# Mutating a minibinder against the ribonuclease P protein component

The target is the ribonuclease P protein component from Candidatus Woykebacteria.

Target sequence: MLPKDKRLNLKREISRIKKFGRRIESPLFSLLILDSSENPTKIGTITSSKLGGAVERNKARRVLSNLVEKNYGQLPVGVKIVLIAKKMLLESNNEEINAQFNSVLSKIHRRY

Starting minibinder: QDDDMDFNMTFKEMRKWVKEPFPDDPKFVKEQLKAIKKIEKKKKKLSKKEINELLLDLLIKMLLYN

Predicted structure:
Amino acid sequence: MLPKDKRLNLKREISRIKKFGRRIESPLFSLLILDSSENPTKIGTITSSKLGGAVERNKARRVLSNLVEKNYGQLPVGVKIVLIAKKMLLESNNEEINAQFNSVLSKIHRRY
Amino acid sequence: QDDDMDFNMTFKEMRKWVKEPFPDDPKFVKEQLKAIKKIEKKKKKLSKKEINELLLDLLIKMLLYN
Repeated sequence: MLPKDKRLNLKREISRIKKFGRRIESPLFSLLILDSSENPTKIGTITSSKLGGAVERNKARRVLSNLVEKNYGQLPVGVKIVLIAKKMLLESNNEEINAQFNSVLSKIHRRY
Repeated sequence: QDDDMDFNMTFKEMRKWVKEPFPDDPKFVKEQLKAIKKIEKKKKKLSKKEINELLLDLLIKMLLYN
């Protein structure tokens, strides 16, 4: 789990991220990113009730948290990111999950 | 469990939020306000957790709109 100062306050920030950010899609999740020029880079995650019950949502939350923690150093500085889990995330193995996250990372960096 | 990443938005906050990112789409905004009201009417029958889940699902729909 990321330190608290690297966790996004979704309630305060989500409107600006939707209005001014951009969206990158993956089969396993959606990613919203806004270049805010505010350090440190902050990440939030969203898990829908459509993923299933509390067990499924907690699992998706843990999977996304681990991905973000593992890859934090590869993210651009000064950005705000929201990850939105898709059902396929729960149906994928670690190799596929990591491959999809790396693909999204290259799209983030290529546009910057 | 841990709610540091959960949306515990009030209905007032949701109504405010739906207006801010879509200033040029009053039809979409009107539709979302109707959906919020519909969820609010379910407060008597559903738990606070179930209501929050419906609001979160609506939020996700709005985030992925366009």

All structures and binding outcomes here are computed predictions, not measurements.

## Gln1Gly, Asp4Glu, Glu20Lys and Leu64Lys

In this mutant, predicted target binding is diminished. Binder position 20 gives up its hydrogen bond to target Ser15, and Lys64 loses leucine's packing against target Ile84. New lysines may suit this positively charged surface poorly, though no single mutation can be blamed. The starting design remains the running best.

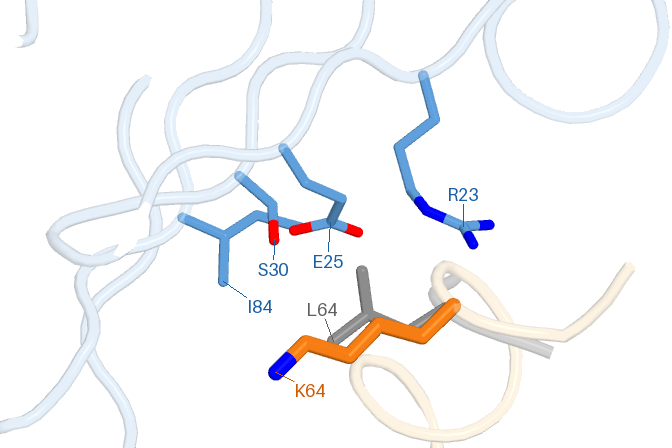
Leu64Lys near target Arg23, Glu25, Ser30 and Ile84, with the old side chain gray, the new one orange and target residues blue. The close-ups each come from a single predicted structure, whose polar contacts are dashed; the discussion ignores those that don't recur across predictions.

## Glu20Met

Modelled engagement of the target wanes with Glu20Met. Methionine rests against target Ser15 but does not replace glutamate's hydrogen bond, which suggests that a polar partner serves better here. Binder Ile60 also slips off target Ile84.

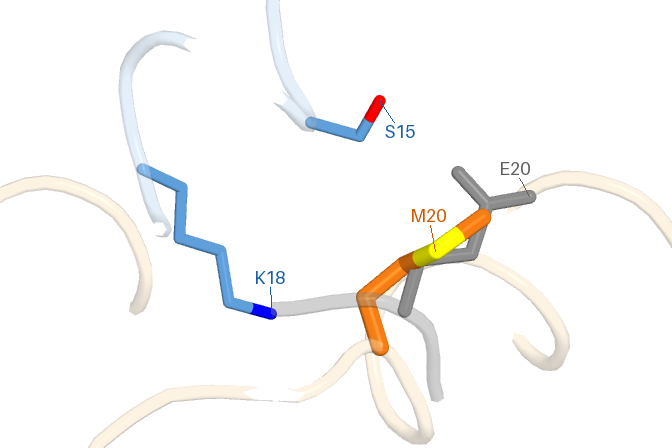
Glu20Met with target Ser15 and Lys18.

## Leu56Ile

According to the structural model, Leu56Ile increases binding, and it becomes the running best. In the binder's third helix, leucine packs against target Ile46, whereas isoleucine only grazes Ile46 and Thr47. Binder Leu59 now reaches target Ile14, but hydrogen bonds from the binder's backbone to target Lys18 disappear. The contacts do not clearly explain the gain.

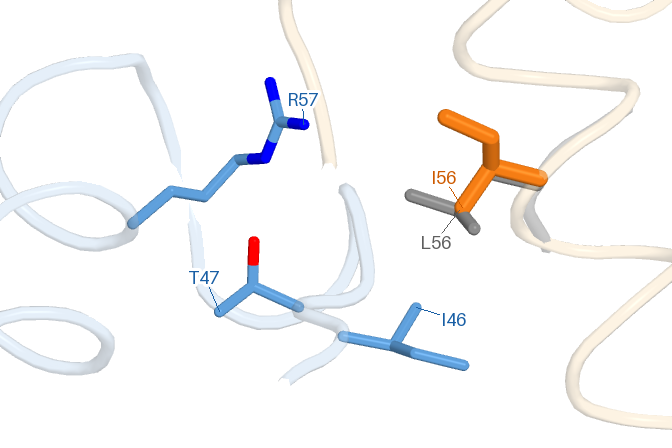
Leu56Ile with target Ile46, Thr47 and Arg57.

## Gln1Val, Trp17Tyr, Lys43Glu and Asp57Asn

Think of this set as a predicted downgrade to binding. Binder Asp57 hydrogen-bonds to target Ser48, Ser49 and the Ser49 backbone, while asparagine keeps only the bond to the Ser49 side chain. Binder Tyr17 still lies against target Ile14, and positions 1 and 43 have little or no contact, so the thinner serine network is a plausible cause.

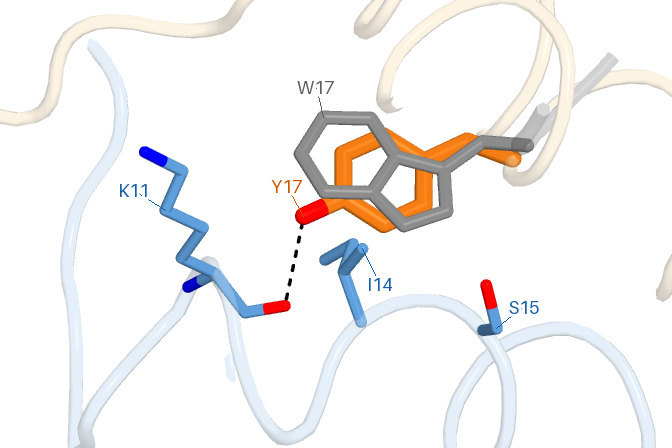
Trp17Tyr with target Lys11, Ile14 and Ser15.

## Asp4Ile, Phe7Gln, Glu13Asp and Leu63Phe

When these mutations are modelled, the complex is strongly destabilized. Binder Phe63 spreads across a hydrophobic target patch that includes Ile14, Leu32, Ile46 and Ile84, and binder Asp13 keeps the salt bridge to target Lys11. Gln7, in the binder's opening loop, loses close packing on target Leu10 and Lys11. That loss may matter, or the ring at 63 may be too bulky: extra contacts do not guarantee a better fit.

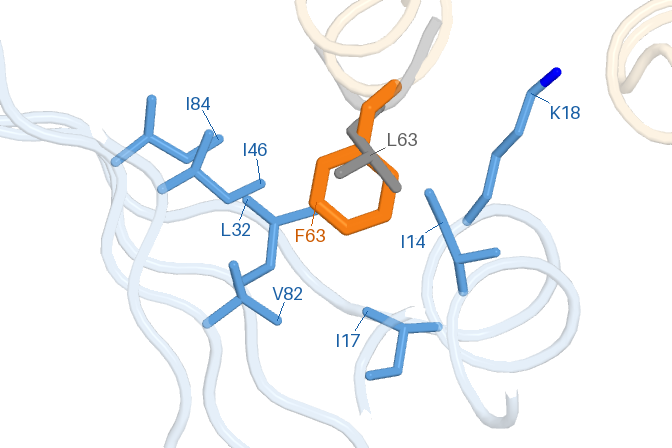
Leu63Phe with target Ile14, Ile17, Lys18, Leu32, Ile46, Val82 and Ile84.

## Asp3Glu, Asp4Asn, Glu13Ser and Glu53Lys

Placed in the running best, this combination seems unfavorable to predicted binding. The binder loses its salt bridges from Glu13 to target Lys11 and from Glu53 to target Arg57, and Lys53 puts a positive charge beside that arginine. These changes probably matter more than the faint contacts of binder positions 3 and 4.

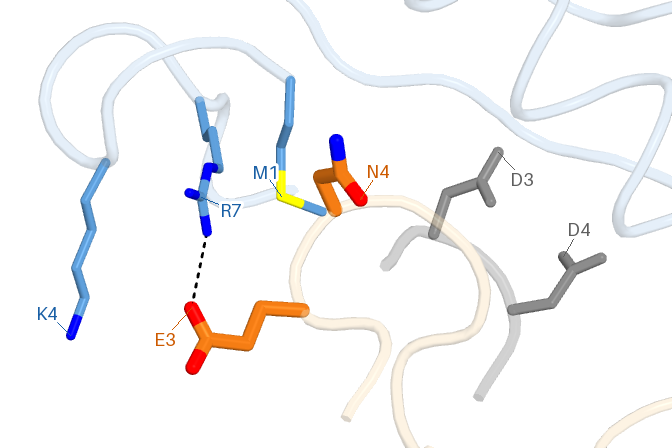
Asp4Asn and Asp3Glu near target Met1, Lys4 and Arg7, with the old binder laid onto the new pose.

## Pro21Gly

In the Pro21Gly mutant, computed target binding is diminished. Proline, at the end of the binder's first helix, leans on target Lys18, while glycine has no side chain to offer. Nearby contacts rearrange, apparently without making up for the missing surface.

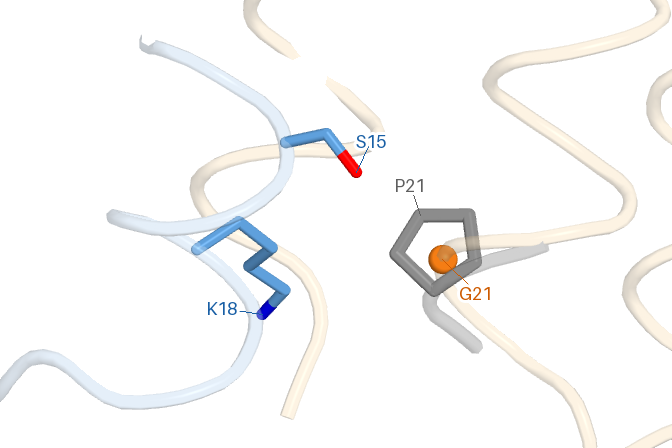
Pro21Gly with target Ser15 and Lys18.

## Gln1Arg, Trp17Phe, Phe22Trp and Leu63Gln

Predicted engagement by this variant wanes sharply. The binder cannot be placed reliably, so its new contacts are unknown. In the running best, binder Trp17, Phe22 and Leu63 between them cover target Lys11, Ile14, Lys18 and Leu32. Making position 63 polar could undermine this packing, but the mutations cannot be separated.

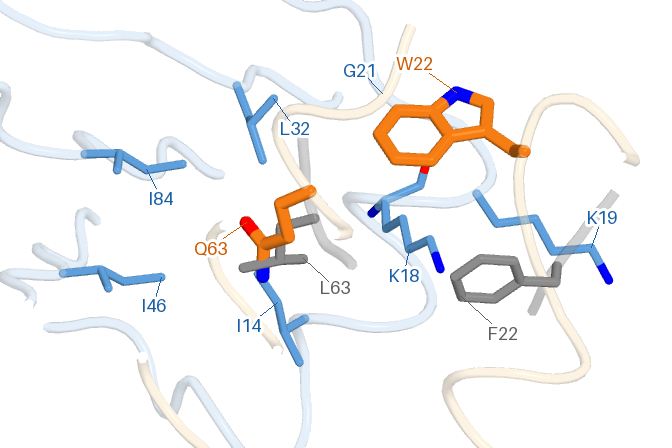
Leu63Gln and Phe22Trp with target residues including Ile14, Lys18, Leu32 and Ile84.

## Trp17Phe

According to the structural model, Trp17Phe alone increases binding, and it joins Leu56Ile in the running best. Tryptophan lies against target Lys11 and Ile14, whereas phenylalanine sits over Ile14, Ser15 and Lys18. Binder Glu20 and Pro21 also gain packing on target Ser15 and Lys19, respectively, so the smaller ring may let the helices settle together. The previous mutant contains this same mutation, which shows how a group can hide a useful change.

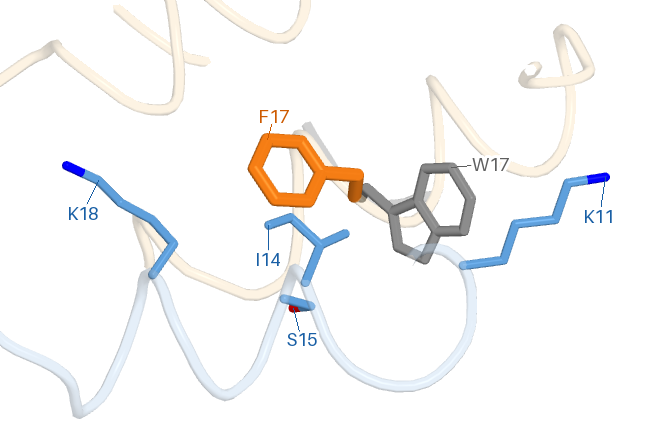
Trp17Phe with target Lys11, Ile14, Ser15 and Lys18.

## Glu13Leu, Asp57Glu, Tyr65Phe and Asn66Arg

Think of these mutations as a large downgrade to predicted binding. Binder Leu13 cannot form the salt bridge to target Lys11, and Arg66 loses asparagine's hydrogen bond to target Arg23. Binder Glu57 keeps the serine bonds and even reaches target Lys50. Poorer charge matching at 13 and 66 is a reasonable suspect.

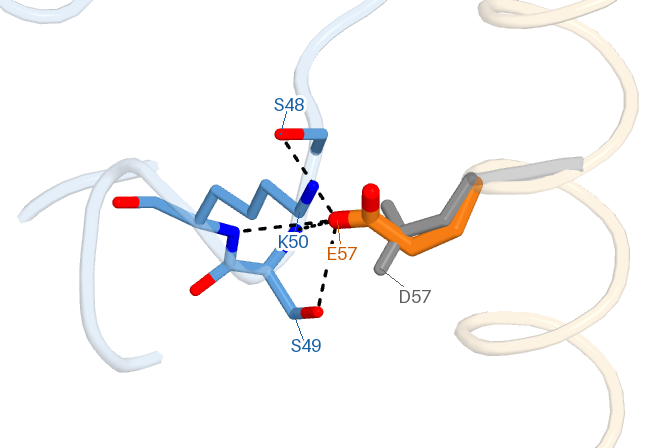
Asp57Glu with target Ser48, Ser49 and Lys50.

## Gln1Met, Asp6Pro, Asn8Gln and Ile56Leu

When this set is modelled, the complex is destabilized. Proline removes binder Asp6's salt bridge to target Arg61, and Ile56Leu undoes an earlier gain. Binder position 56 makes the same light contacts as before, but its neighbor Asp57 lets go of target Ser48, and binder Ile60 leaves target Ile84. Both regions may contribute.

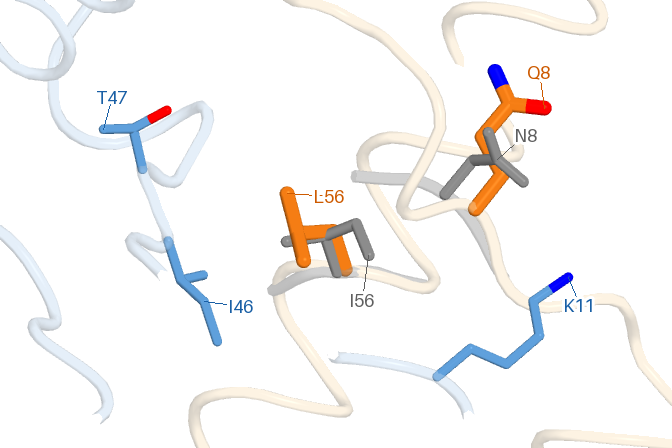
Ile56Leu and Asn8Gln with target Lys11, Ile46 and Thr47.

## Asp2Asn

Asp2Asn seems inconsequential for predicted binding and is not carried forward. Either side chain only brushes target Asn58, so this charge near the binder's N-terminus appears dispensable.

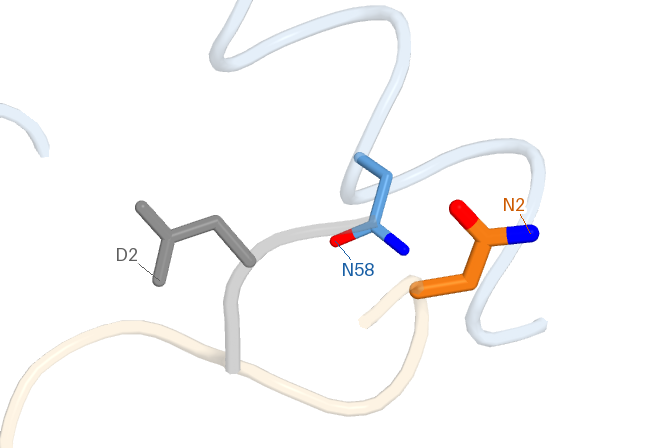
Asp2Asn near target Asn58, with the old binder laid onto the new pose.

## Leu63Met

In the Leu63Met mutant, predicted target binding is preserved. Methionine keeps leucine's contacts with target Ile14, Lys18 and Leu32 but not Ile84, while binder Asp4 and Leu59 pick up contacts. Another nonpolar chain of similar size appears acceptable, though the running best retains leucine.

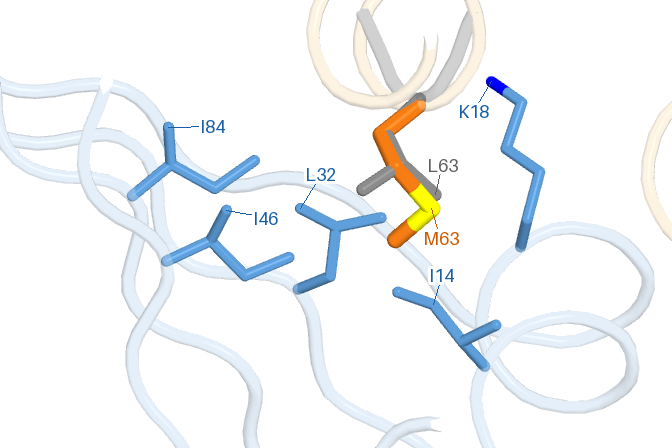
Leu63Met with target Ile14, Lys18, Leu32, Ile46 and Ile84.

## Asp3Gln, Glu20Gln, Glu53Phe and Met62Ile

Computed engagement of the target by this variant wanes. Binder Phe53 touches target Arg57 but cannot pair with its charge, and binder Gln20 loses the hold on target Ser15. The binder's backbone bonds to target Lys18 shift from positions 63 and 65 to 17 and 20. Removing acidic side chains near a basic surface probably outweighs the new contacts at binder positions 3 and 62.

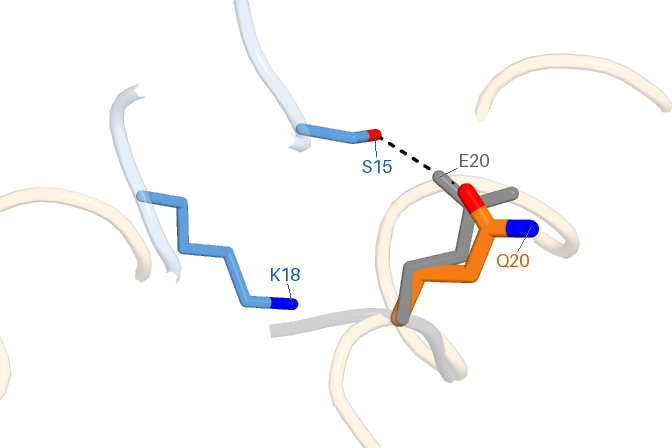
Glu20Gln with target Ser15 and Lys18.

## Asn66Glu

According to the structural model, Asn66Glu leaves binding essentially unaffected, and it is not kept. The binder's last residue trades a hydrogen bond with target Arg23 for a salt bridge and packing. A charge pair at a mobile chain end may be worth little more than the bond it replaces.

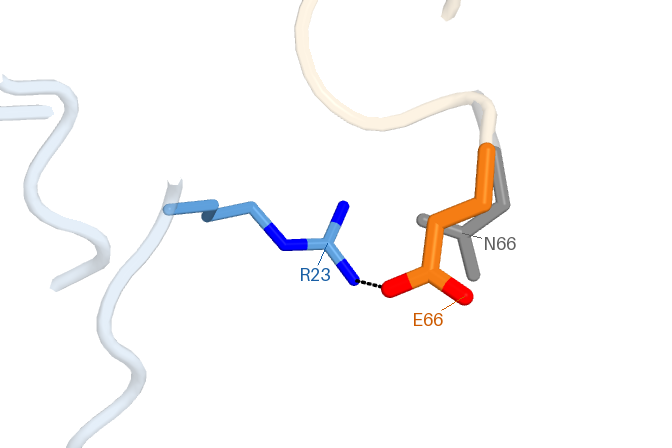
Asn66Glu with target Arg23.

## Met5Tyr, Asp57Gln, Ile60His and Tyr65Glu

Think of this combination as a steep downgrade to expected binding. Binder Gln57 loses the hydrogen bonds to target Ser48 and Ser49, and binder Glu65 detaches from target Lys18. Binder His60 forms new bonds around target Ser48 but gives up Ile84. The broken aspartate network and a polar ring on a hydrophobic patch are both plausible costs.

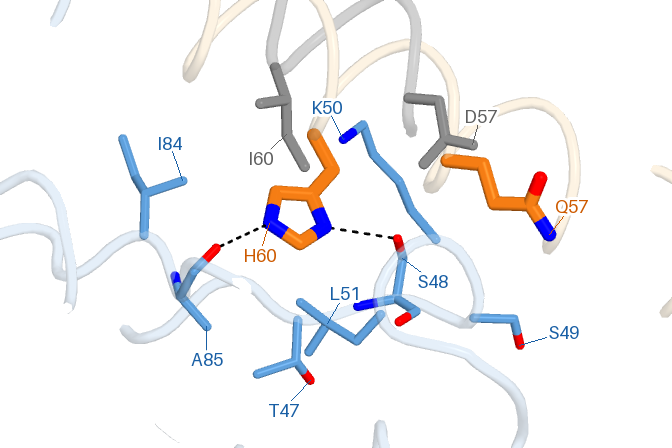
Ile60His and Asp57Gln with target residues including Ser48, Ser49, Ile84 and Ala85.

## Glu31Lys

When Glu31Lys is modelled, the complex is about as stable as before, and the running best stands. Neither side chain, on the binder's second helix, makes lasting contact with the target, which likely explains why a charge reversal is tolerated.

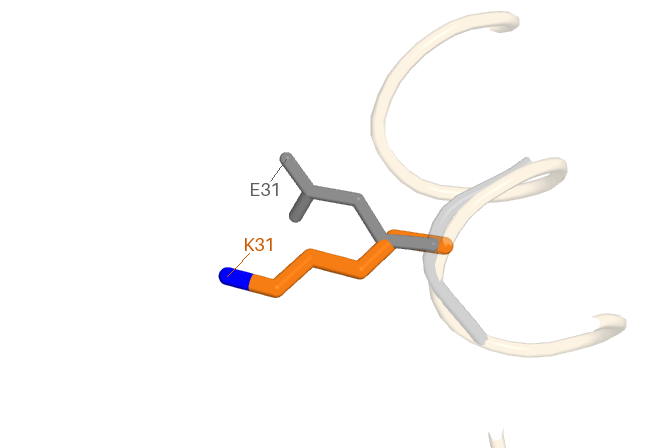
Glu31Lys, with no target residue close enough to draw.

## Asp3Pro, Phe7Leu, Pro21Val and Tyr65His

These mutations seem favorable to predicted binding, and all four enter the running best. Binder Val21 adds target Ser15 to proline's contacts with Lys18 and Lys19, and binder Pro3 settles against target Met1. Binder Leu7 holds target Leu10 but releases Lys11, while His65 keeps its backbone bond to target Lys18. The added packing may help, but no mutation is tested alone.

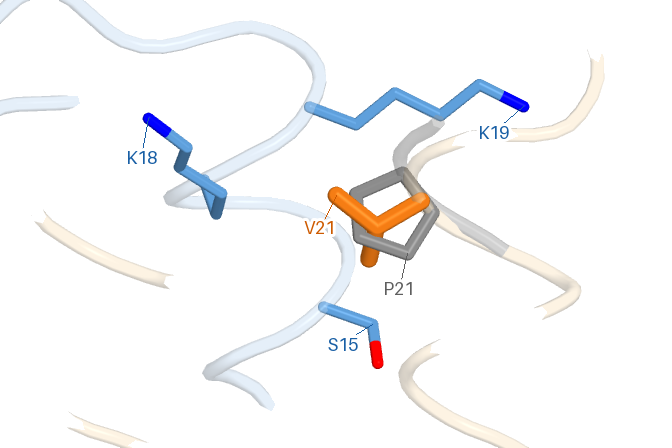
Pro21Val with target Ser15, Lys18 and Lys19.

## Pro3Tyr, Glu13Gln, Phe17Gln and Leu64Gln

In this mutant, predicted target binding is greatly diminished. Binder Gln13 loses the salt bridge to target Lys11, Gln17 only skims the helix that phenylalanine covers, and Gln64 stops packing against target Arg23. Binder Tyr3 finds new contacts with target Leu2, Arg7 and Ser65, but these apparently cannot compensate.

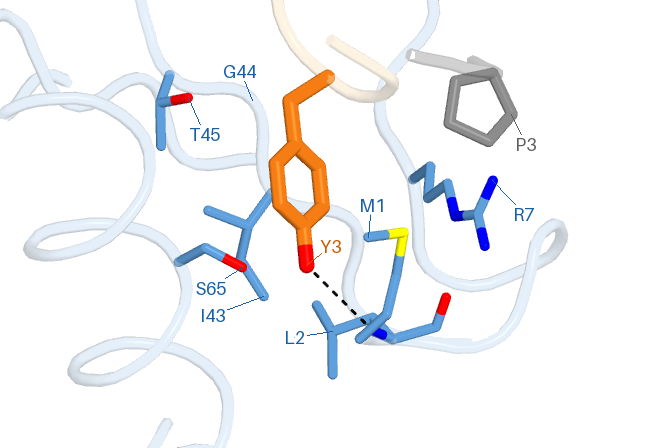
Pro3Tyr near target residues including Met1, Leu2, Arg7 and Ser65, with the old binder laid onto the new pose.

## The overall best design

The best design carries Asp3Pro, Phe7Leu, Trp17Phe, Pro21Val, Leu56Ile and Tyr65His. It is predicted to bind far better than the start, with a confidently modelled interface.

Final sequence: QDPDMDLNMTFKEMRKFVKEVFPDDPKFVKEQLKAIKKIEKKKKKLSKKEINELLIDLLIKMLLHN

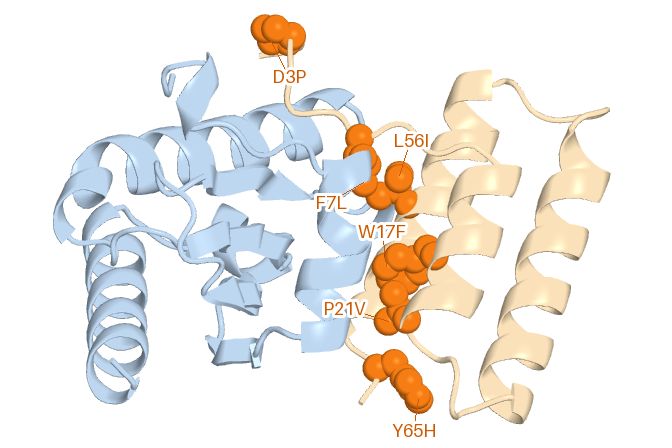
The whole final complex, with the target pale blue, the binder pale orange and side chains that differ from the start as orange spheres.

## What this target wants from a binder

The predictions favor nonpolar side chains of moderate size at the center of the interface. Binder Phe17 and Val21 cover the target helix from Ile14 to Lys19, helped by binder Phe22. Binder Ile60 and Leu63 cover the patch around target Leu32, Ile46 and Ile84, with methionine tolerated at 63, and binder Leu7 meets target Leu10. The gains shown by single mutations are phenylalanine over tryptophan at 17 and isoleucine over leucine at 56.

Around that center, the predictions favor acidic residues: binder Glu13 for target Lys11, Glu53 for target Arg57, Asp6 for target Arg57 and Arg61, and Asp57 for target Ser48 and Ser49. This evidence comes from grouped mutations, so it is less certain.

The predictions disfavor methionine in place of binder Glu20, glycine at 21, and combinations that strip those acidic contacts or put polar side chains at 7, 17, 60, 63 or 64. Charge appears to count most where it has a well-placed partner, since the single changes at binder positions 2, 31 and 66 make little predicted difference.